# Side-chain substitutions in a nanobody designed against YgiN

The target is the quinol monooxygenase YgiN from Pseudomonadota.

Target sequence: MIHVLAIITTKPGQRDTVLDAFRANVPAVHAEEGCIEYGAAIDTDGVGPIQAPLGPDTFVVVEKWASLDALKAHAAAPHMAAYGARTKEHIVSRVIHVLSPT

Starting nanobody, numbered sequentially along the chain: QVQLVESGGGVVQAGGSLRLSCAASGSTISNYVGAWYRQAPGNVRRLVAAISPSGGFANYEDSVRGRFTISRDNAENTVSLQMNSLKPEDTAIYYCNVVKTGSRRGRPQKSWGQGTQVTVSS

The two are predicted to dock like this:
């Protein structure tokens, strides 16, 4: 079991455009061998001081993969290359945490 | 739960075209990813194409890229698949479905339509 948190920051005002493209790619990702969870999340409103906000131009992809090999195959998948090509002009930064459960 | 009715299938010669339509009812699908799947004889149902809720982005399996075009009309609550340059290998039952955004799994809803048969003769 591999967990991934991919923190994606877009150019100002372009988060909804990237999320729309992300959504079109979701069915292909869920069809991949070893994909357990794959979805995007943004700041919840009204949480209060406990929250460290991501900001209006950031979203997090929350993922679970059956194995590291499944995650590696995902990174090499043609639909991921197509998604990357269509969104690269909108993205400022990508911080990826690959994690093991304890 | 969204009810889905596929139509537009038929028998066509290789190189021909067909346009499939998916009529949704029970709920508006404008906040869903629209998708077409197909199941060839003896095989599992596989994703063919998906379209974003806005209609601005589409994704295709490699074997149909450049030949098929997925589209949607949110005002009519429909998803369509234009299939050009058809090959015998495209012979299958075609199903549409929808994928709700923002969930932890992002899978198509459990309920499927009856599908529409596409047969491409050589």
């Amino acid at each position: 079991m591999i967990h991934v948190l991919a923190i994606i920051t877009t150019k100002p005002g372009q988060r909804d455009t990237v999320l729309d493209a992300f959504r079109a790619n979701v069915p292909a990702v869920h069809a991949e061998e070893g994909c357990i969870e794959y979805g995007a999340a943004i700041d919840t409103d009204g949480v209060g001081p406990i929250q460290a906000p991501l900001g209006p131009d950031t979203f997090v992809v929350v993922e679970k993969w059956a194995s590291l090999d499944a995650l590696k195959a995902h990174a090499a998948a043609p639909h991921m290359a197509a998604y990357g090509a269509r969104t690269k002009e909108h993205i400022v930064s990508r911080v990826i945490h690959v994690l093991s459960p304890t | 739960q969204v009810q889905l009715v596929e139509s537009g299938g038929g028998v066509v010669q290789a190189g021909g075209s067909l346009r499939l339509s998916c009529a949704a009812s029970g709920s508006t699908i404008s906040n869903y990813v629209g998708a077409w799947y197909r199941q060839a004889p003896g095989n599992v149902r596989r994703l063919v194409a998906a379209i974003s809720p806005s209609g601005g982005f589409a994704n295709y399996e490699d074997s149909v890229r450049g030949r098929f075009t997925i589209s949607r009309d949110n005002a009519e609550n429909t998803v369509s698949l234009q299939m050009n340059s058809l090959k015998p290998e495209d012979t299958a039952i075609y199903y549409c479905n929808v994928v709700k955004t923002g969930s932890r799994r992002g899978r198509p809803q459990k309920s499927w339509g009856q599908g529409t048969q596409v047969t491409v003769s050589s």

Every structure and every verdict on binding here comes from computation, and none from measurement.

## 1. I51L, S54N and G56F

With I51L, S54N and G56F in the binder's CDR2, predicted binding is greatly reduced relative to the starting design, which serves as the reference. S54 hydrogen-bonds to target D20 through both its backbone and its side chain, whereas N54 keeps only the side-chain bond. L51 loses a faint contact with target A24, and F56 merely grazes D20, as the glycine does. A looser hold on the aspartate may contribute, although no substitution is tested alone.

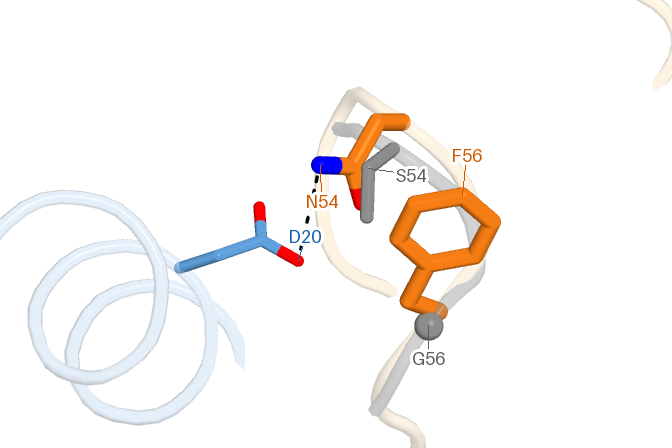
S54N and G56F beside target D20, with old side chains in gray, new ones in orange and target residues in blue. Here and below, any dashes link polar atoms that lie close in one sampled model; the text follows the consensus of the predictions, so the two can differ.

## 2. A50R, S103L and R107Y

The variant combining A50R, S103L and R107Y comes out far behind in the prediction. In CDR3, L103 gains packing against target E37, Y38, G39 and V62, with backbone hydrogen bonds to H30 and Y38, while Y107 makes no lasting contact. In CDR2, R50 still rests on target P27. However, the binder shifts, parting its V33 from target R23 and its framework L47 from P27 and A28. One reading is that the long arginine displaces the binder from the helix, outweighing the leucine's gains.

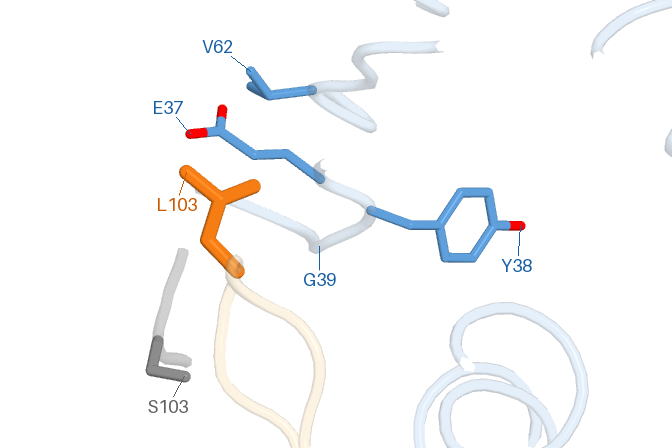
S103L with target E37, Y38, G39 and V62.

## 3. I51V and S52T

Pairing I51V with S52T in CDR2 sharply reduces predicted binding. In the reference, I51 only brushes target A24, but S52 hydrogen-bonds to target D20 and lies against D20 and A24. The variant cannot be placed reliably on the target. Threonine retains a hydroxyl, so its extra methyl group may be too much for a close fit, though the valine's role is not separated.

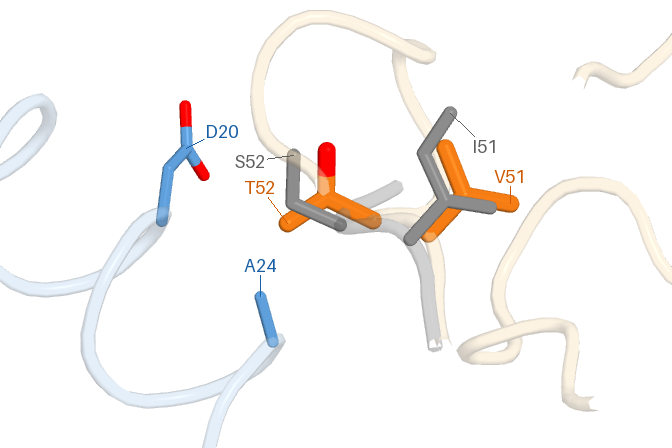
S52T and I51V near target D20 and A24.

## 4. S52Y and A58Y

A binder carrying S52Y and A58Y is predicted to bind much worse. Tyrosines replace both the serine that bonds to target D20 and a CDR2 alanine lightly touching target A24 and R86. No dependable complex emerges, so it is only an inference that the rings crowd the helix.

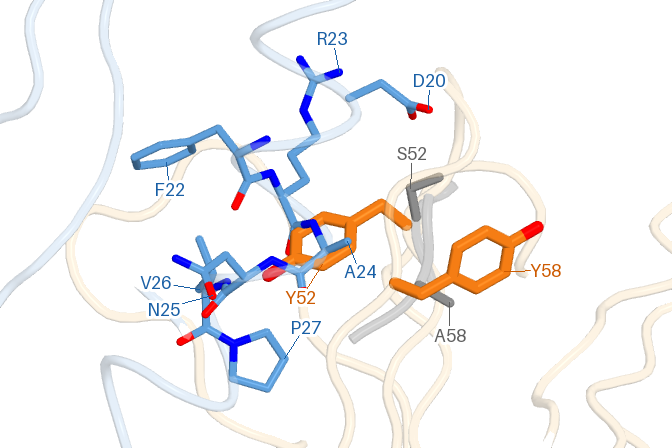
S52Y and A58Y, laid onto the reference pose, with target D20 and F22 through P27.

## 5. F57R, A58W and R104H

Predicted binding falls steeply with F57R, A58W and R104H. The reference F57, in CDR2, spreads its ring across target T17, D20, A21 and R86, while binder A58 and R104 make only glancing contacts. The variant's binding geometry is uncertain. Arginine at 57 would remove the aromatic surface and bring a positive charge near target R86, and tryptophan at 58 may lack room.

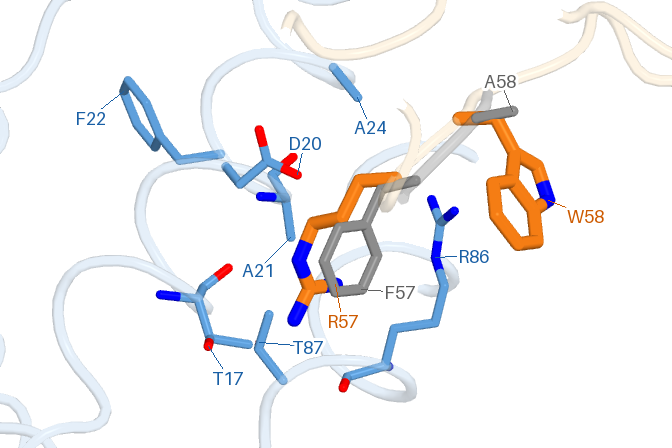
F57R and A58W, superposed on the reference pose, with target residues including T17, D20, A21, A24 and R86.

## 6. A50F and G106L

Together, A50F and G106L leave the design well behind the reference in the prediction. A50 sits against target P27, and G106, in CDR3, skims target V26 and H30. The new side chains have no trustworthy placement to examine. As in variant 2, a large residue at 50 accompanies a large loss, suggesting limited space beside the proline.

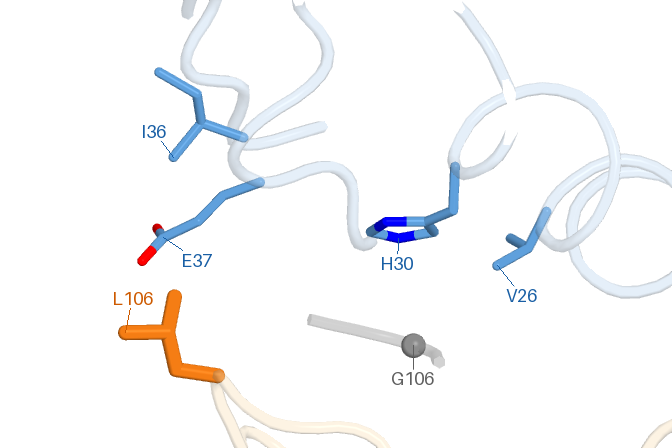
G106L, laid onto the reference pose, with target V26, H30, I36 and E37.

## 7. G56R, T101W and G106L

The substitutions G56R, T101W and G106L reduce predicted binding, though less severely than the preceding sets. R56 gains a hydrogen bond to target T17. In CDR3, W101 trades the threonine's packing on target R23 for G39 and A40, while L106 only skirts target Y38 and G39. The new contacts may not compensate for leaving R23, but they do not clearly explain the result.

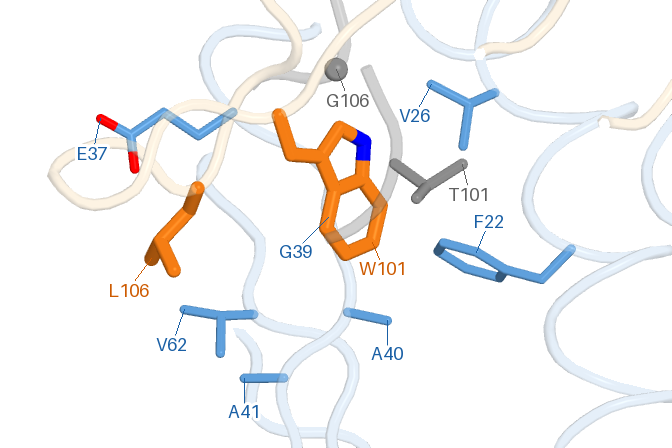
G106L and T101W, with the reference binder laid onto the new pose, near target residues including V26, G39 and A40.

## 8. A50G, S52G and F57L

Shrinking CDR2 side chains through A50G, S52G and F57L gives a variant predicted to bind far worse. It lacks the methyl that meets target P27, the hydroxyl that bonds to D20 and the ring that covers T17, D20, A21 and R86, and its position on the target is unresolved. Lost packing and a more flexible, glycine-rich loop are both plausible causes.

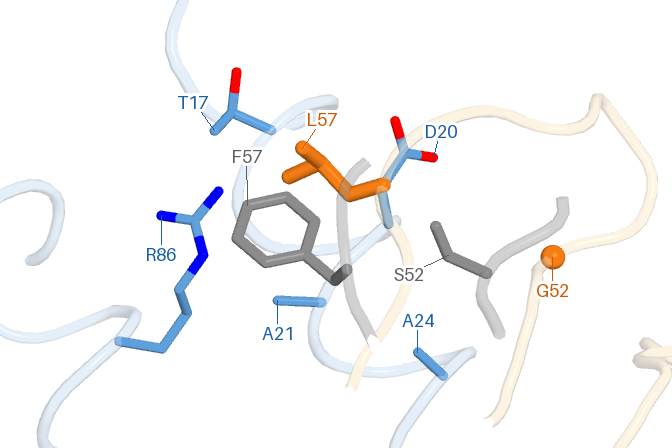
F57L and S52G with target T17, D20, A21, A24 and R86.

## 9. I51S and S52R

With I51S and S52R, the design finishes far behind in the prediction. I51 has little contact to lose, whereas S52 bonds directly to target D20. Arginine might seem a natural partner for an aspartate, yet no credible bound arrangement results. Its length may be unsuitable where a short serine already reaches.

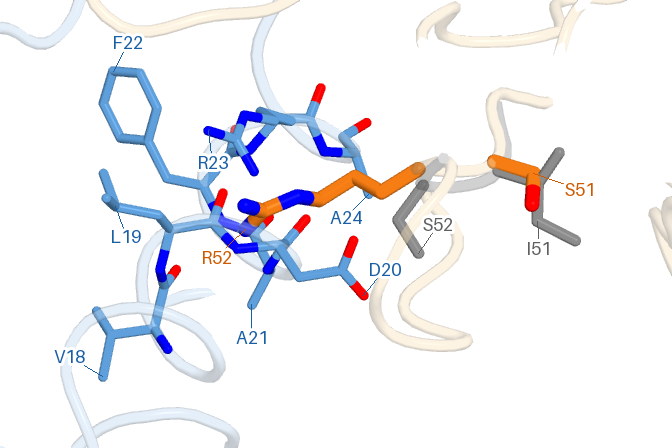
S52R and I51S, superposed on the reference pose, with target V18 through A24.

## 10. S54E, N59W and T101E

Introducing S54E, N59W and T101E greatly reduces predicted binding. In the reference, S54 and N59 hydrogen-bond to target D20 and N25, respectively, and T101 lies against target R23. The variant is not docked with any certainty. Glutamate at 54 could repel D20, and tryptophan at 59 could be too bulky, but these effects cannot be separated.

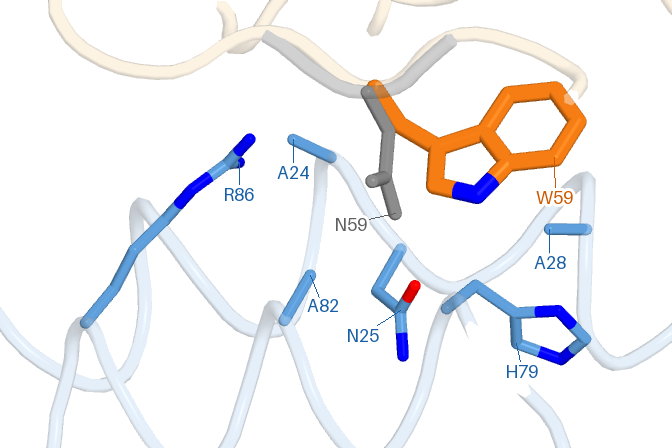
N59W among target A24, N25, A28, H79, A82 and R86.

## 11. F57L and N59D

The F57L and N59D variant is predicted to bind much worse, so the starting design remains the reference. Leucine offers target T17, D20, A21 and R86 a smaller, nonplanar surface, and aspartate replaces the amide that bonds to target N25 with a charge. With no reliable complex to inspect, either could be responsible, although every replacement of F57 so far accompanies a large loss.

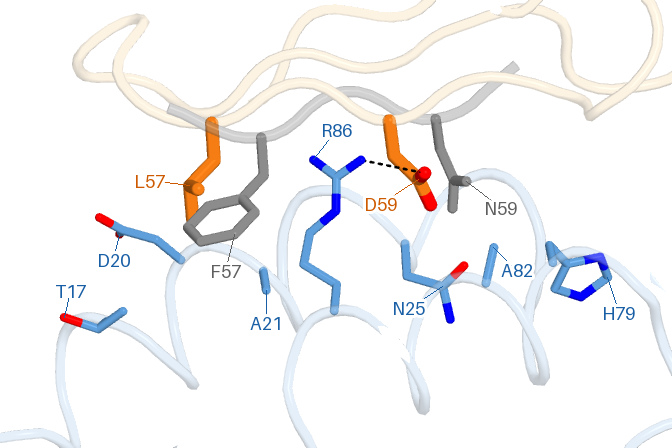
F57L and N59D with target residues including T17, D20, A21, N25 and R86.

## 12. G56I, N59S and S103V

With G56I, N59S and S103V, predicted binding is improved, and all three pass into the new reference. Where S103 scarcely reaches target G39, V103 nestles against the strand residues E37, G39 and V62 and forms a backbone-to-backbone hydrogen bond with Y38. Binder T101 also gains packing on target V26. I56 remains peripheral, and S59 gives up the hydrogen bond to target N25 for light contacts.

Valine is nonpolar and β-branched, a shape suited to an extended backbone beside a strand. It is therefore the likeliest contributor, though it is not tested alone.

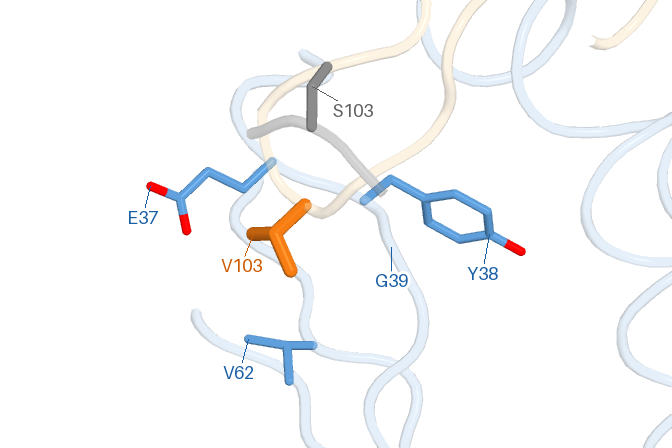
S103V, with the previous binder laid onto the new pose, against target E37, Y38, G39 and V62.

## 13. I51S and V103I

Adding I51S and V103I puts the design ahead in the prediction, and this variant becomes the reference. S51 brushes target A24 just as isoleucine does, and I103 preserves the valine's packing and its backbone bond to target Y38. The extra carbon may fill the site more fully, but the unchanged contacts leave the gain unexplained. The tolerance of I51S here points to S52R as the more probable liability in variant 9.

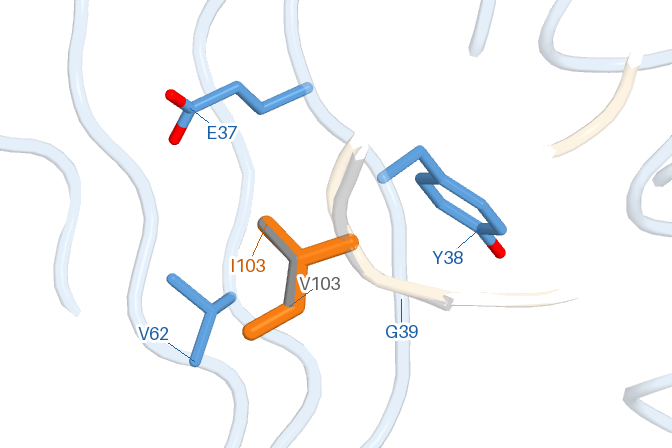
V103I beside target E37, Y38, G39 and V62.

## 14. V33I, I56T and I103G

The combination of V33I, I56T and I103G is predicted to bind worse and is not retained. I33, in CDR1, maintains packing on target R23 and P27, and T56 stays marginal. G103 loses both the strand packing and the bond to target Y38. Binder V99, T101 and R107 also lose interactions with target P27, V26 and H30, respectively, although A50 gains packing on P27 and R105 a bond to H30. Glycine at 103 probably deprives CDR3 of an anchor.

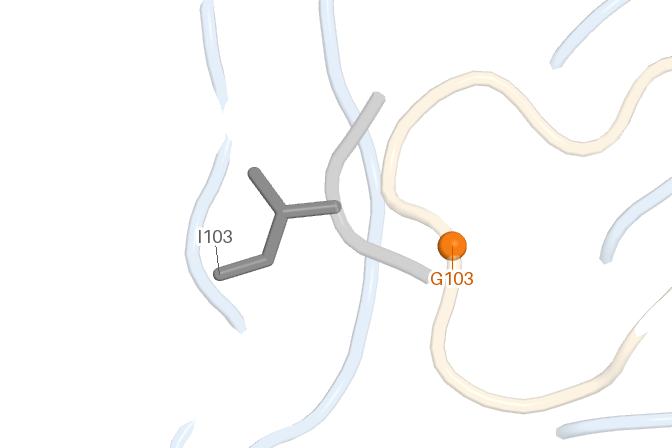
I103G, with the reference binder laid onto the new pose and no target residue near enough to draw.

## 15. S51V, S52P and I103H

After S51V, S52P and I103H, predicted binding is greatly reduced. The binder adopts a different pose, in which P52 meets target H30 and E37 instead of D20, and neither V51 nor H103 holds a consistent contact. Proline cannot donate the serine's hydrogen bond, and histidine is flatter and more polar than isoleucine, so both the CDR2 and CDR3 anchors may be disrupted.

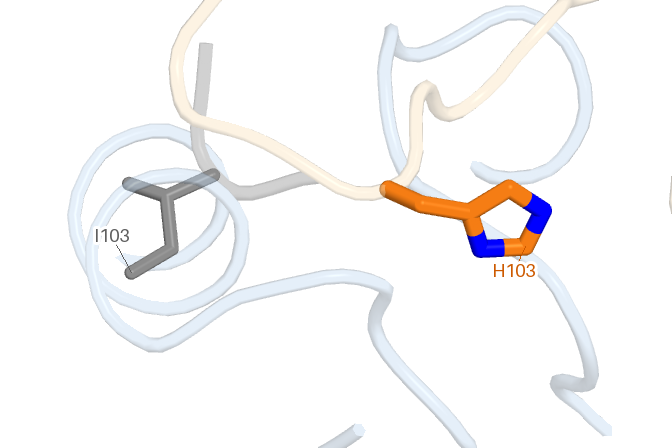
I103H, with the reference binder superposed on the new pose and no target residue within drawing range.

## 16. F57H, S59N and I103A

The variant with F57H, S59N and I103A comes out far behind in the prediction. H57 hydrogen-bonds to target D20 and the backbone of A21 and still lies against D20, A21 and R86, but no longer against T17. N59 restores the bond to target N25. A103 keeps the backbone bond to target Y38 while losing the packing on E37, G39 and V62. Added hydrogen bonds apparently do not make up for lost nonpolar contact.

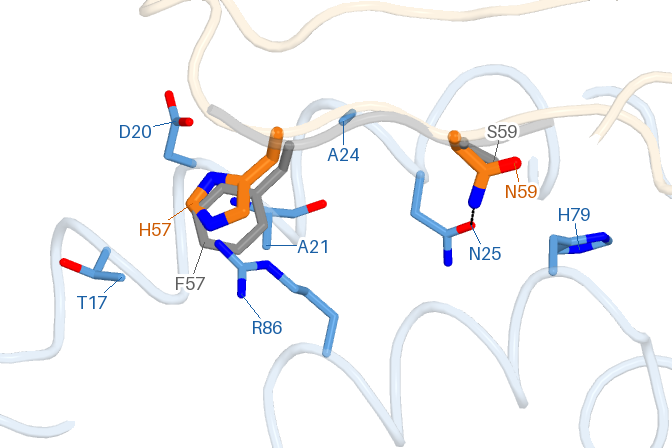
F57H and S59N with target residues including T17, D20, A21, N25 and R86.

## The resulting design and what the predictions favor

The best design overall is variant 13, which differs from the start by I51S, G56I, N59S and S103I and has a confidently predicted interface.

Final sequence: QVQLVESGGGVVQAGGSLRLSCAASGSTISNYVGAWYRQAPGNVRRLVAASSPSGIFASYEDSVRGRFTISRDNAENTVSLQMNSLKPEDTAIYYCNVVKTGIRRGRPQKSWGQGTQVTVSS

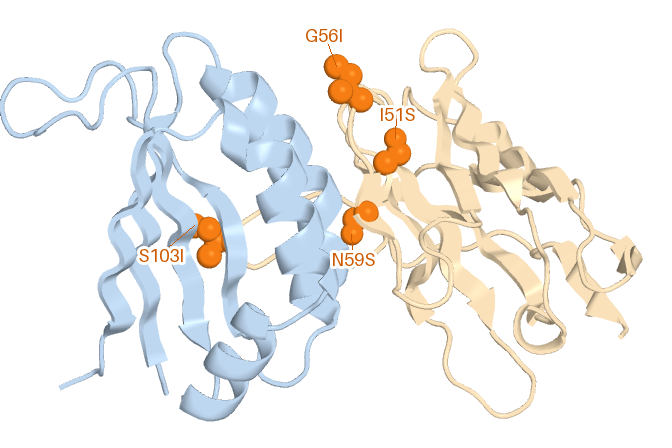
The final complex, with the target in pale blue, the binder in pale orange and side chains that differ from the start as orange spheres.

The predictions favor a binder that holds the target's D20 helix with CDR2 and its strand surface with CDR3. In CDR2, this means small hydroxyl side chains at 52 and 54 to bond with target D20, and phenylalanine at 57 to cover T17, D20, A21 and R86. In CDR3, it means isoleucine or valine at 103, packed against target E37, G39 and V62 with its backbone bonded to Y38.

Around these anchors, binder V33, L47, P53 and V99 supply nonpolar contact along target R23, P27 and A28. Binder N31 and T101 hydrogen-bond to target R23, R104 forms a salt bridge with target E37, and R107 bonds to the backbone of target H30. Binder positions 51, 56 and 59 accept some change, and the bond to target N25 appears dispensable.

The predictions disfavor replacing binder S52, S54 or F57, adding bulk at 50 or 58, and placing glycine, alanine or histidine at 103. Because every variant combines substitutions, these preferences are inferred from recurring patterns and are not isolated effects.